Substitutions in a nanobody directed at a bacterial SnoaL-like domain-containing protein

Target, a bacterial SnoaL-like domain-containing protein: MKNNLLFMTFLLTSILSSCKQEPKPDPAIELGRTNAEMTSKVHDLFSKNQFDECTKYATPNVQIVAHSMGASFNGQEEFLNFMAGFKQAFPDMVITHNNILGIGEKVAVEFTAIGTHTGPLQTPNGAIPASGKKVELKVSEFWEWKDGKISKITNYQDAVSLLRQIGAM

Starting nanobody: QVQLVESGGGLVQAGGSLRLSCAASGSTISNHSVGWYRQAPGKQRELVAAIAPIDVTLYADSVKGRFTISRDNAKNTVYLQMNSLKPGDTAVYYCNLKFLMFGGKDDYWGQGTQVTVSS

Predicted starting complex, target first:
Amino acid sequence: MKNNLLFMTFLLTSILSSCKQEPKPDPAIELGRTNAEMTSKVHDLFSKNQFDECTKYATPNVQIVAHSMGASFNGQEEFLNFMAGFKQAFPDMVITHNNILGIGEKVAVEFTAIGTHTGPLQTPNGAIPASGKKVELKVSEFWEWKDGKISKITNYQDAVSLLRQIGAM
Amino acid sequence: QVQLVESGGGLVQAGGSLRLSCAASGSTISNHSVGWYRQAPGKQRELVAAIAPIDVTLYADSVKGRFTISRDNAKNTVYLQMNSLKPGDTAVYYCNLKFLMFGGKDDYWGQGTQVTVSS
């Protein structure tokens, strides 16, 4: 009886000790969660036209690869230009996130940008004048963070759908 | 062809002021981005100030509160007002015009203007 009680007490103590020990968070999962939250924050700043605040989140040598534009933007000034170009054509554009996934230094985000075409949209063939049409633009981006700063954004958007929605196709 | 011509550089005592001008020809500057960069001897070229479409401005931390960028679309000219100049502001200052185009990006550079700040 005493040996059975001691065995039961030892087993119960071992079980409770294991249950009290929280698993350590995976550093890559925790970092990814933080970077995803910061990505969402930067998108919200863009929606509010706070571009100077957006650039404070970027490294001095940040790169934006804009595949739908066939161009890359390098440094904080060109990052500001990339954002301001969209807001020139669509001053009221607002981002709503559909999916955001972060692990380690990388974030993948899918979002919808909704706005009204009330300013010129610059193209190699000249500016497309304001059409007054409302647009829903589907976008995916891949962000790379380094030490809490944006080092790279790769941007994909459906340019054919955009042009069709504003009546340019 | 697009050309950018900087002017207004020179020698000035610390604490003084200069106003740089960047006159553009061959394209308008309205609805585009214009930046001022500087390069001191032995240093990399660095952004000083920029004015983007919709007139959003950006300043390097080292010049914030002392320098002001502006543009006059009617004169097709961008200005950099430089106040409270320091010897560390000594550099060649370059004007840069960037076209943001759906489907591409182009940029153009001026030849530069020397700014020298004596202690």

Residues were numbered sequentially along each chain, not by an antibody scheme. All structures were computer models, and all effects on binding were predicted from them rather than measured.

The starting binder sat across a target helix bearing E77, E78, N81 and Q88. Binder Y37, L47, A50, L58 and K98 gathered around target E77, while CDR1 hydrogen-bonded to target N81 and Q88, and CDR2 rested against target F51. CDR3 ran past target M69, S72 and F73 and reached the target loop from Q122 to P124. Each step made one substitution in the incumbent, the best design up to that point.

Step 1, A to L at position 52 in CDR2, was predicted to weaken binding. The alanine had lain just within reach of L80, N81 and A84 on the target helix, and with leucine the binder could not be placed with confidence. A branched side chain may have been too large for the space above the helix, although no reliable structure was available to confirm this. Alanine was retained.

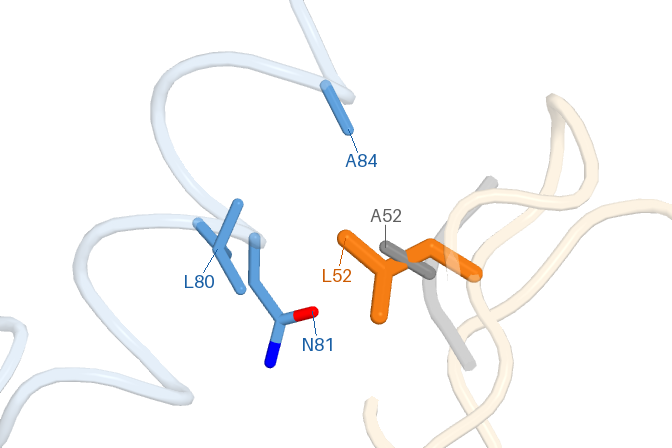
A to L at binder position 52, with the old side chain in gray, the new one in orange, and target L80, N81 and A84 in blue. The close-ups each come from a single predicted structure, whose polar contacts are dashed; the text counts only contacts that most of the models share.

In step 2, L to Y at position 58 in CDR2, the modelled interaction became weaker. Leucine had rested against target E77, whereas the tyrosine variant gave no dependable binding geometry. One possible reading was that a broad, rigid ring fitted poorly against this part of the helix. The starting design remained the incumbent.

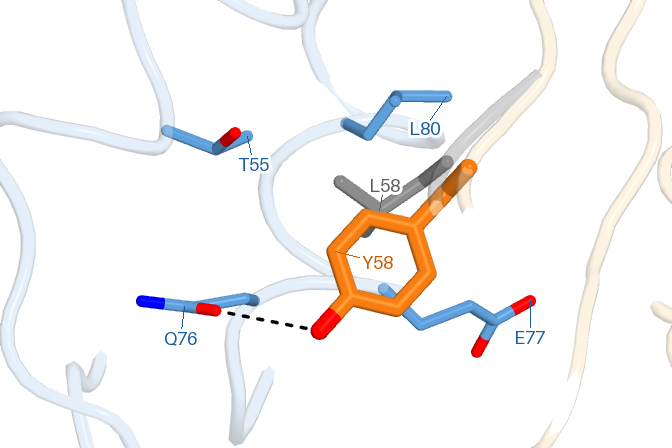
L to Y at binder position 58, beside target T55, Q76, E77 and L80.

Step 3, G to K at position 35 in CDR1, was expected to reduce affinity sharply. Glycine had only grazed target E77. A lysine might in principle have paired with that carboxylate, but the variant yielded no convincing complex. Other binder side chains already surrounded the glutamate, so there was probably little room for a long, charged addition. Glycine stayed.

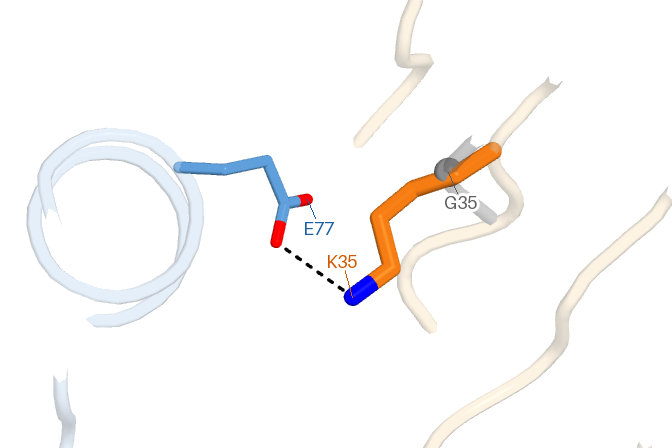
G to K at binder position 35, near target E77.

Step 4, A to K at position 50 in CDR2, was predicted to be severely damaging. The alanine had been in direct contact with target E77, and its replacement left the binder's placement uncertain. Together with the preceding step, this suggested that a close fit around the glutamate mattered more than extra positive charge, particularly as binder K98 already supplied a salt bridge. The substitution was discarded.

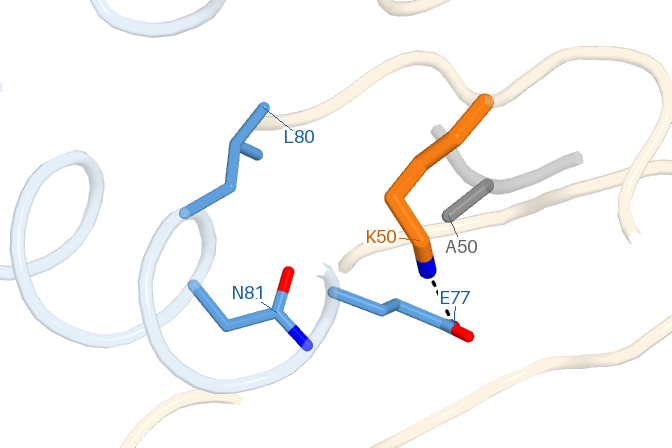
A to K at binder position 50, with target E77, L80 and N81.

Step 5, K to R at position 105 in CDR3, was predicted to strengthen binding. Lysine had formed a salt bridge with target E78, hydrogen-bonded to the backbone of target S72 and touched target F73. Arginine kept both polar interactions without the F73 contact. Elsewhere, binder M101 gained contact with target Q122, and binder L100 lost contact with target G85. The flat guanidinium group, which can donate hydrogen bonds in several directions, may have bridged the carboxylate and the backbone more comfortably. The R105 design became the incumbent.

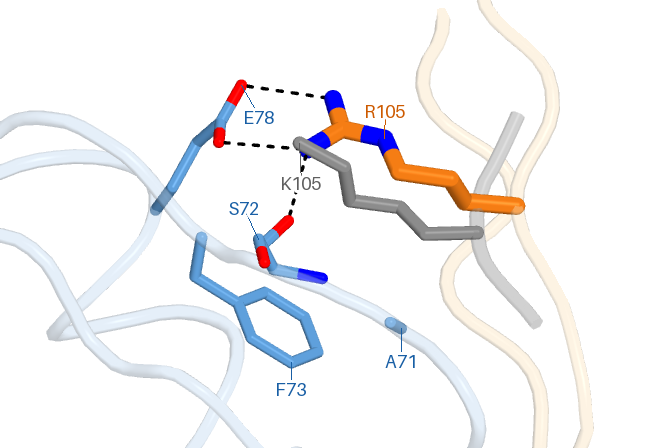
K to R at binder position 105, among target A71, S72, F73 and E78.

Step 6, L to S at position 100 in CDR3, was expected to reduce affinity. In the incumbent, leucine lay against target F73 and N81, whereas serine made only glancing contact with target Q88 and Q122. Binder M101 also lost target T123 and P124, and binder L58 lost target E77. New contacts, including a hydrogen bond from binder S33 to target E77, apparently did not compensate. The leucine probably both covered the aromatic surface and helped to position its loop, and it was kept.

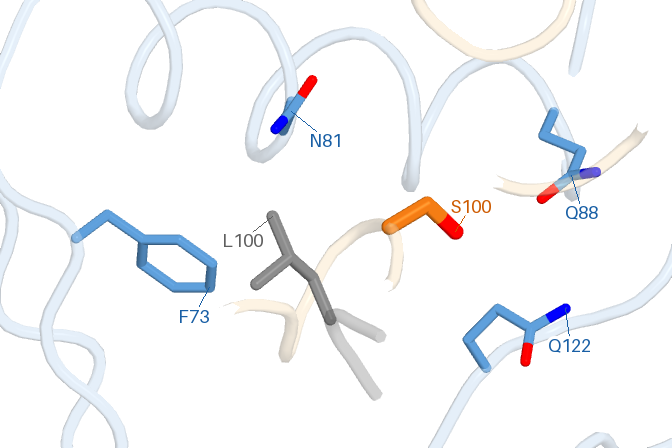
L to S at binder position 100, with target F73, N81, Q88 and Q122.

Step 7, G to L at position 103 in CDR3, was predicted to be tolerated, with binding essentially unchanged. Glycine had made a main-chain hydrogen bond with the backbone of target M69, and leucine instead leaned on target P124. The neighbouring binder F102 exchanged contact with target M69 for target L121. The new nonpolar contacts appeared roughly to balance the losses, and the incumbent kept its glycine.

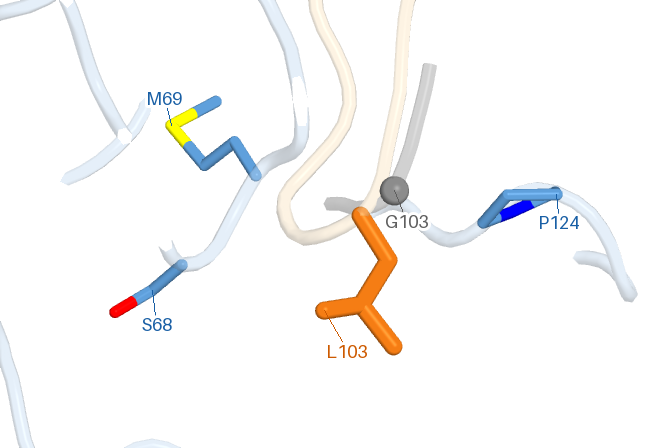
G to L at binder position 103, near target S68, M69 and P124.

With step 8, L to M at position 58, the modelled interaction became much stronger. In the incumbent, leucine touched target Q76, E77 and L80. Methionine preserved these contacts and extended to target T55. Binder A52 shifted from target L80 to N81, and binder Y37 lost its packing against target E77. An unbranched, flexible side chain plausibly followed this surface further than leucine could, without the rigid bulk of the tyrosine tried earlier. M58 was carried forward alongside R105.

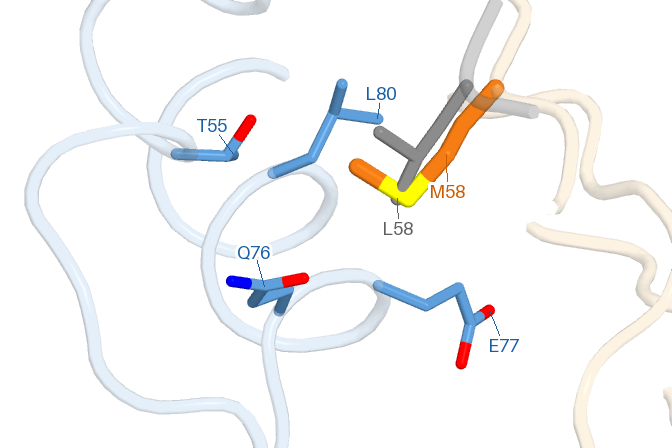
L to M at binder position 58, beside target T55, Q76, E77 and L80.

Step 9, M to L at position 101 in CDR3, was predicted to weaken binding greatly. Methionine had stretched along target Q122, T123 and P124, but leucine reached only Q122. Because both side chains are nonpolar and similar in volume, the loss pointed to shape: the shorter, branched leucine seemed unable to lie along the target loop. Methionine was retained.

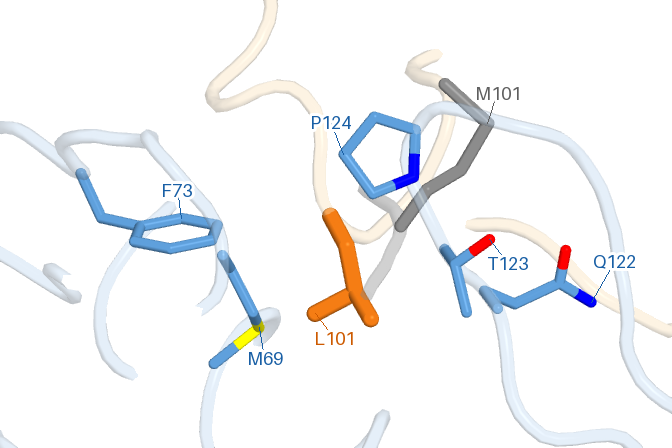
M to L at binder position 101, with target M69, F73, Q122, T123 and P124.

Step 10, G to R at position 103, was expected to cause a large drop in affinity. The backbone hydrogen bond with target M69 disappeared, and arginine found no stable partner. The changes spread beyond CDR3, as binder N31 lost its backbone hydrogen bond and packing with target Q88, and binder K64 came near the like-charged target K56. Leucine had been tolerated here without the M69 bond, so neither that bond nor glycine itself seemed indispensable. More likely, a long, charged side chain disturbed the binder's seating while offering no contact in return. The incumbent was unchanged.

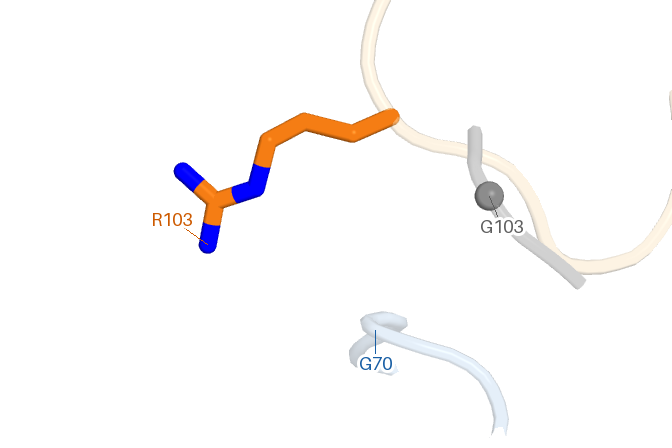
G to R at binder position 103, near target G70, with the old binder superimposed on the new pose.

Step 11, I to M at position 54 in CDR2, was predicted to be advantageous. Both side chains contacted target F51, K87 and Q88. Nearby, binder P53 gained target G85, and binder A52 moved from target N81 back to L80. Binder N31 gained target P120 while giving up a hydrogen bond and packing with target Q88. These exchanges did not clearly explain the gain, although a more flexible side chain may have let CDR2 settle better against the helix. M54 joined M58 and R105 in the incumbent.

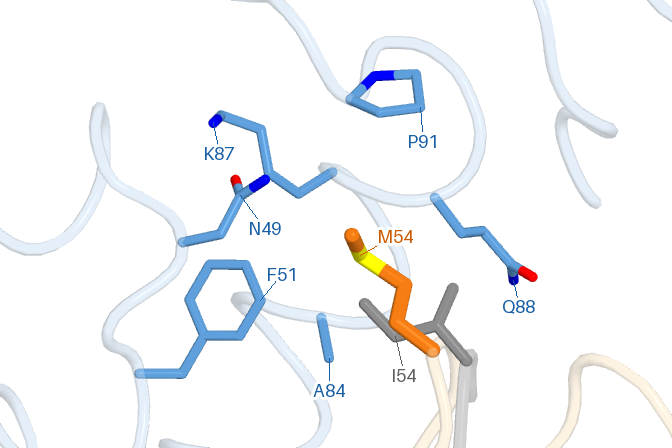
I to M at binder position 54, with target residues including F51, K87 and Q88.

In step 12, V to W at position 56 in CDR2, the modelled interaction weakened. Valine had contacted target F51 and L80, and tryptophan kept both while adding target N49 and D52. Binder N31 regained a hydrogen bond to target Q88 but lost target P120. The wider footprint gave no obvious reason for the decline, though covering polar target groups with a large ring may have carried a desolvation cost. Valine stayed.

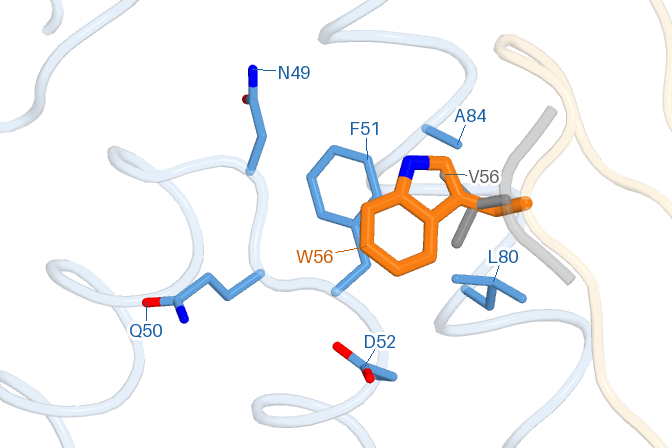
V to W at binder position 56, with target residues including N49, F51, D52 and L80.

Step 13, V to E at position 56, left predicted affinity about the same. Glutamate touched target F51 and L80 as valine had, and binder A52 gained contact with target N81. The glutamate's methylene groups could have supplied the packing while its carboxylate remained in water. This suggested that the position was more sensitive to bulk than to polarity. The substitution was not carried forward.

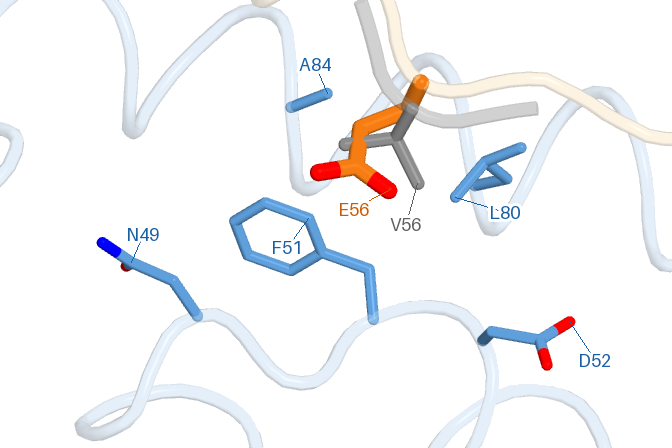
V to E at binder position 56, beside target N49, F51, D52, L80 and A84.

Step 14, R to K at position 105, restored the original residue and was predicted to weaken binding. Lysine retained the hydrogen bond to the target S72 backbone and the salt bridge with target E78, touching target F73 in place of A71. Binder K98, however, lost its salt bridge with target E77 and its packing against E78. Relief of the close approach between the acidic binder D107 and target E78 apparently did not offset this. Arginine was thus favored over lysine in two different backgrounds, and it was kept.

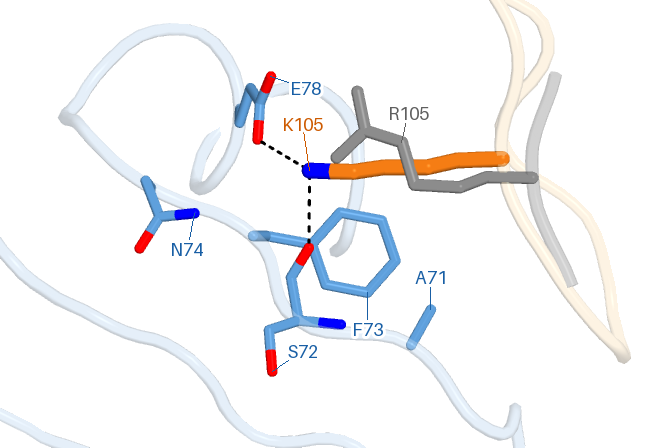
R to K at binder position 105, among target A71, S72, F73, N74 and E78.

Step 15, L to Q at position 100, was expected to reduce affinity. Glutamine preserved the contacts with target F73 and N81 and added a hydrogen bond to the backbone of target F82, so the contacts alone did not account for the result. The new bond may not have repaid the cost of removing an amide from water. As serine had also been unfavorable, the position appeared to prefer a nonpolar side chain, and leucine was retained.

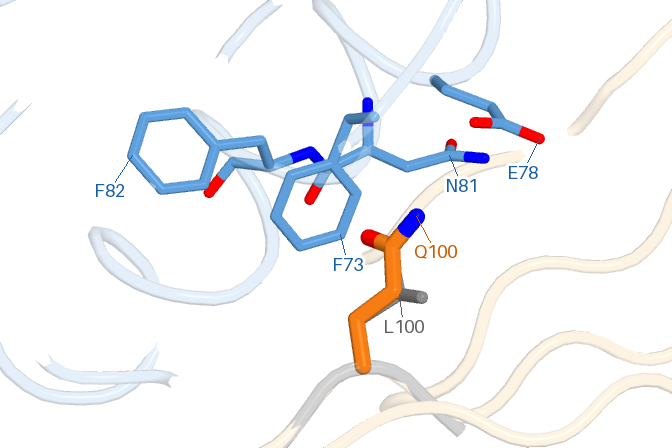
L to Q at binder position 100, with target F73, E78, N81 and F82.

The best design overall was the incumbent established at step 11, which combined I to M at position 54, L to M at position 58 and K to R at position 105. It was predicted to bind much more strongly than the starting nanobody, and its interface was modelled with confidence.

Final nanobody: QVQLVESGGGLVQAGGSLRLSCAASGSTISNHSVGWYRQAPGKQRELVAAIAPMDVTMYADSVKGRFTISRDNAKNTVYLQMNSLKPGDTAVYYCNLKFLMFGGRDDYWGQGTQVTVSS

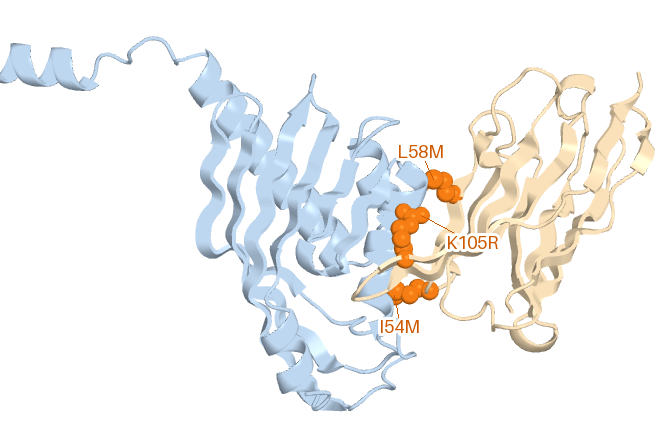
The whole final complex, with the target in pale blue, the binder in pale orange and the substituted binder side chains M54, M58 and R105 as orange spheres.

Taken together, the predictions favored flexible, nonpolar side chains at three binder positions. Methionine gave the largest gain at position 58, against target T55, Q76, E77 and L80. It was also preferred at position 54, against target F51, K87 and Q88, and strongly so at position 101, along the target loop from Q122 to P124. Binder position 100 favored leucine against target F73, and position 105 favored arginine between target E78 and the S72 backbone. The final model also contained contacts that no substitution tested directly: binder Y37 and K98 with target E77, binder S33 with target N81, binder F102 with target Q122, A159 and L162, and binder G104 with the target M69 backbone.

The predictions also favored keeping binder G35, A50 and A52 small where they faced the target helix. The binder substitutions most clearly to avoid were lysine at 35 or 50, despite the nearby target glutamate, leucine at 101 and arginine at 103. Leucine at 52, large aromatic rings at 56 or 58 and polar residues at 100 were also disfavored, whereas glutamate at 56 and leucine at 103 were tolerated without benefit. In these models, the target rewarded side chains whose shape suited its surface more reliably than it rewarded added charge, bulk or hydrogen bonds.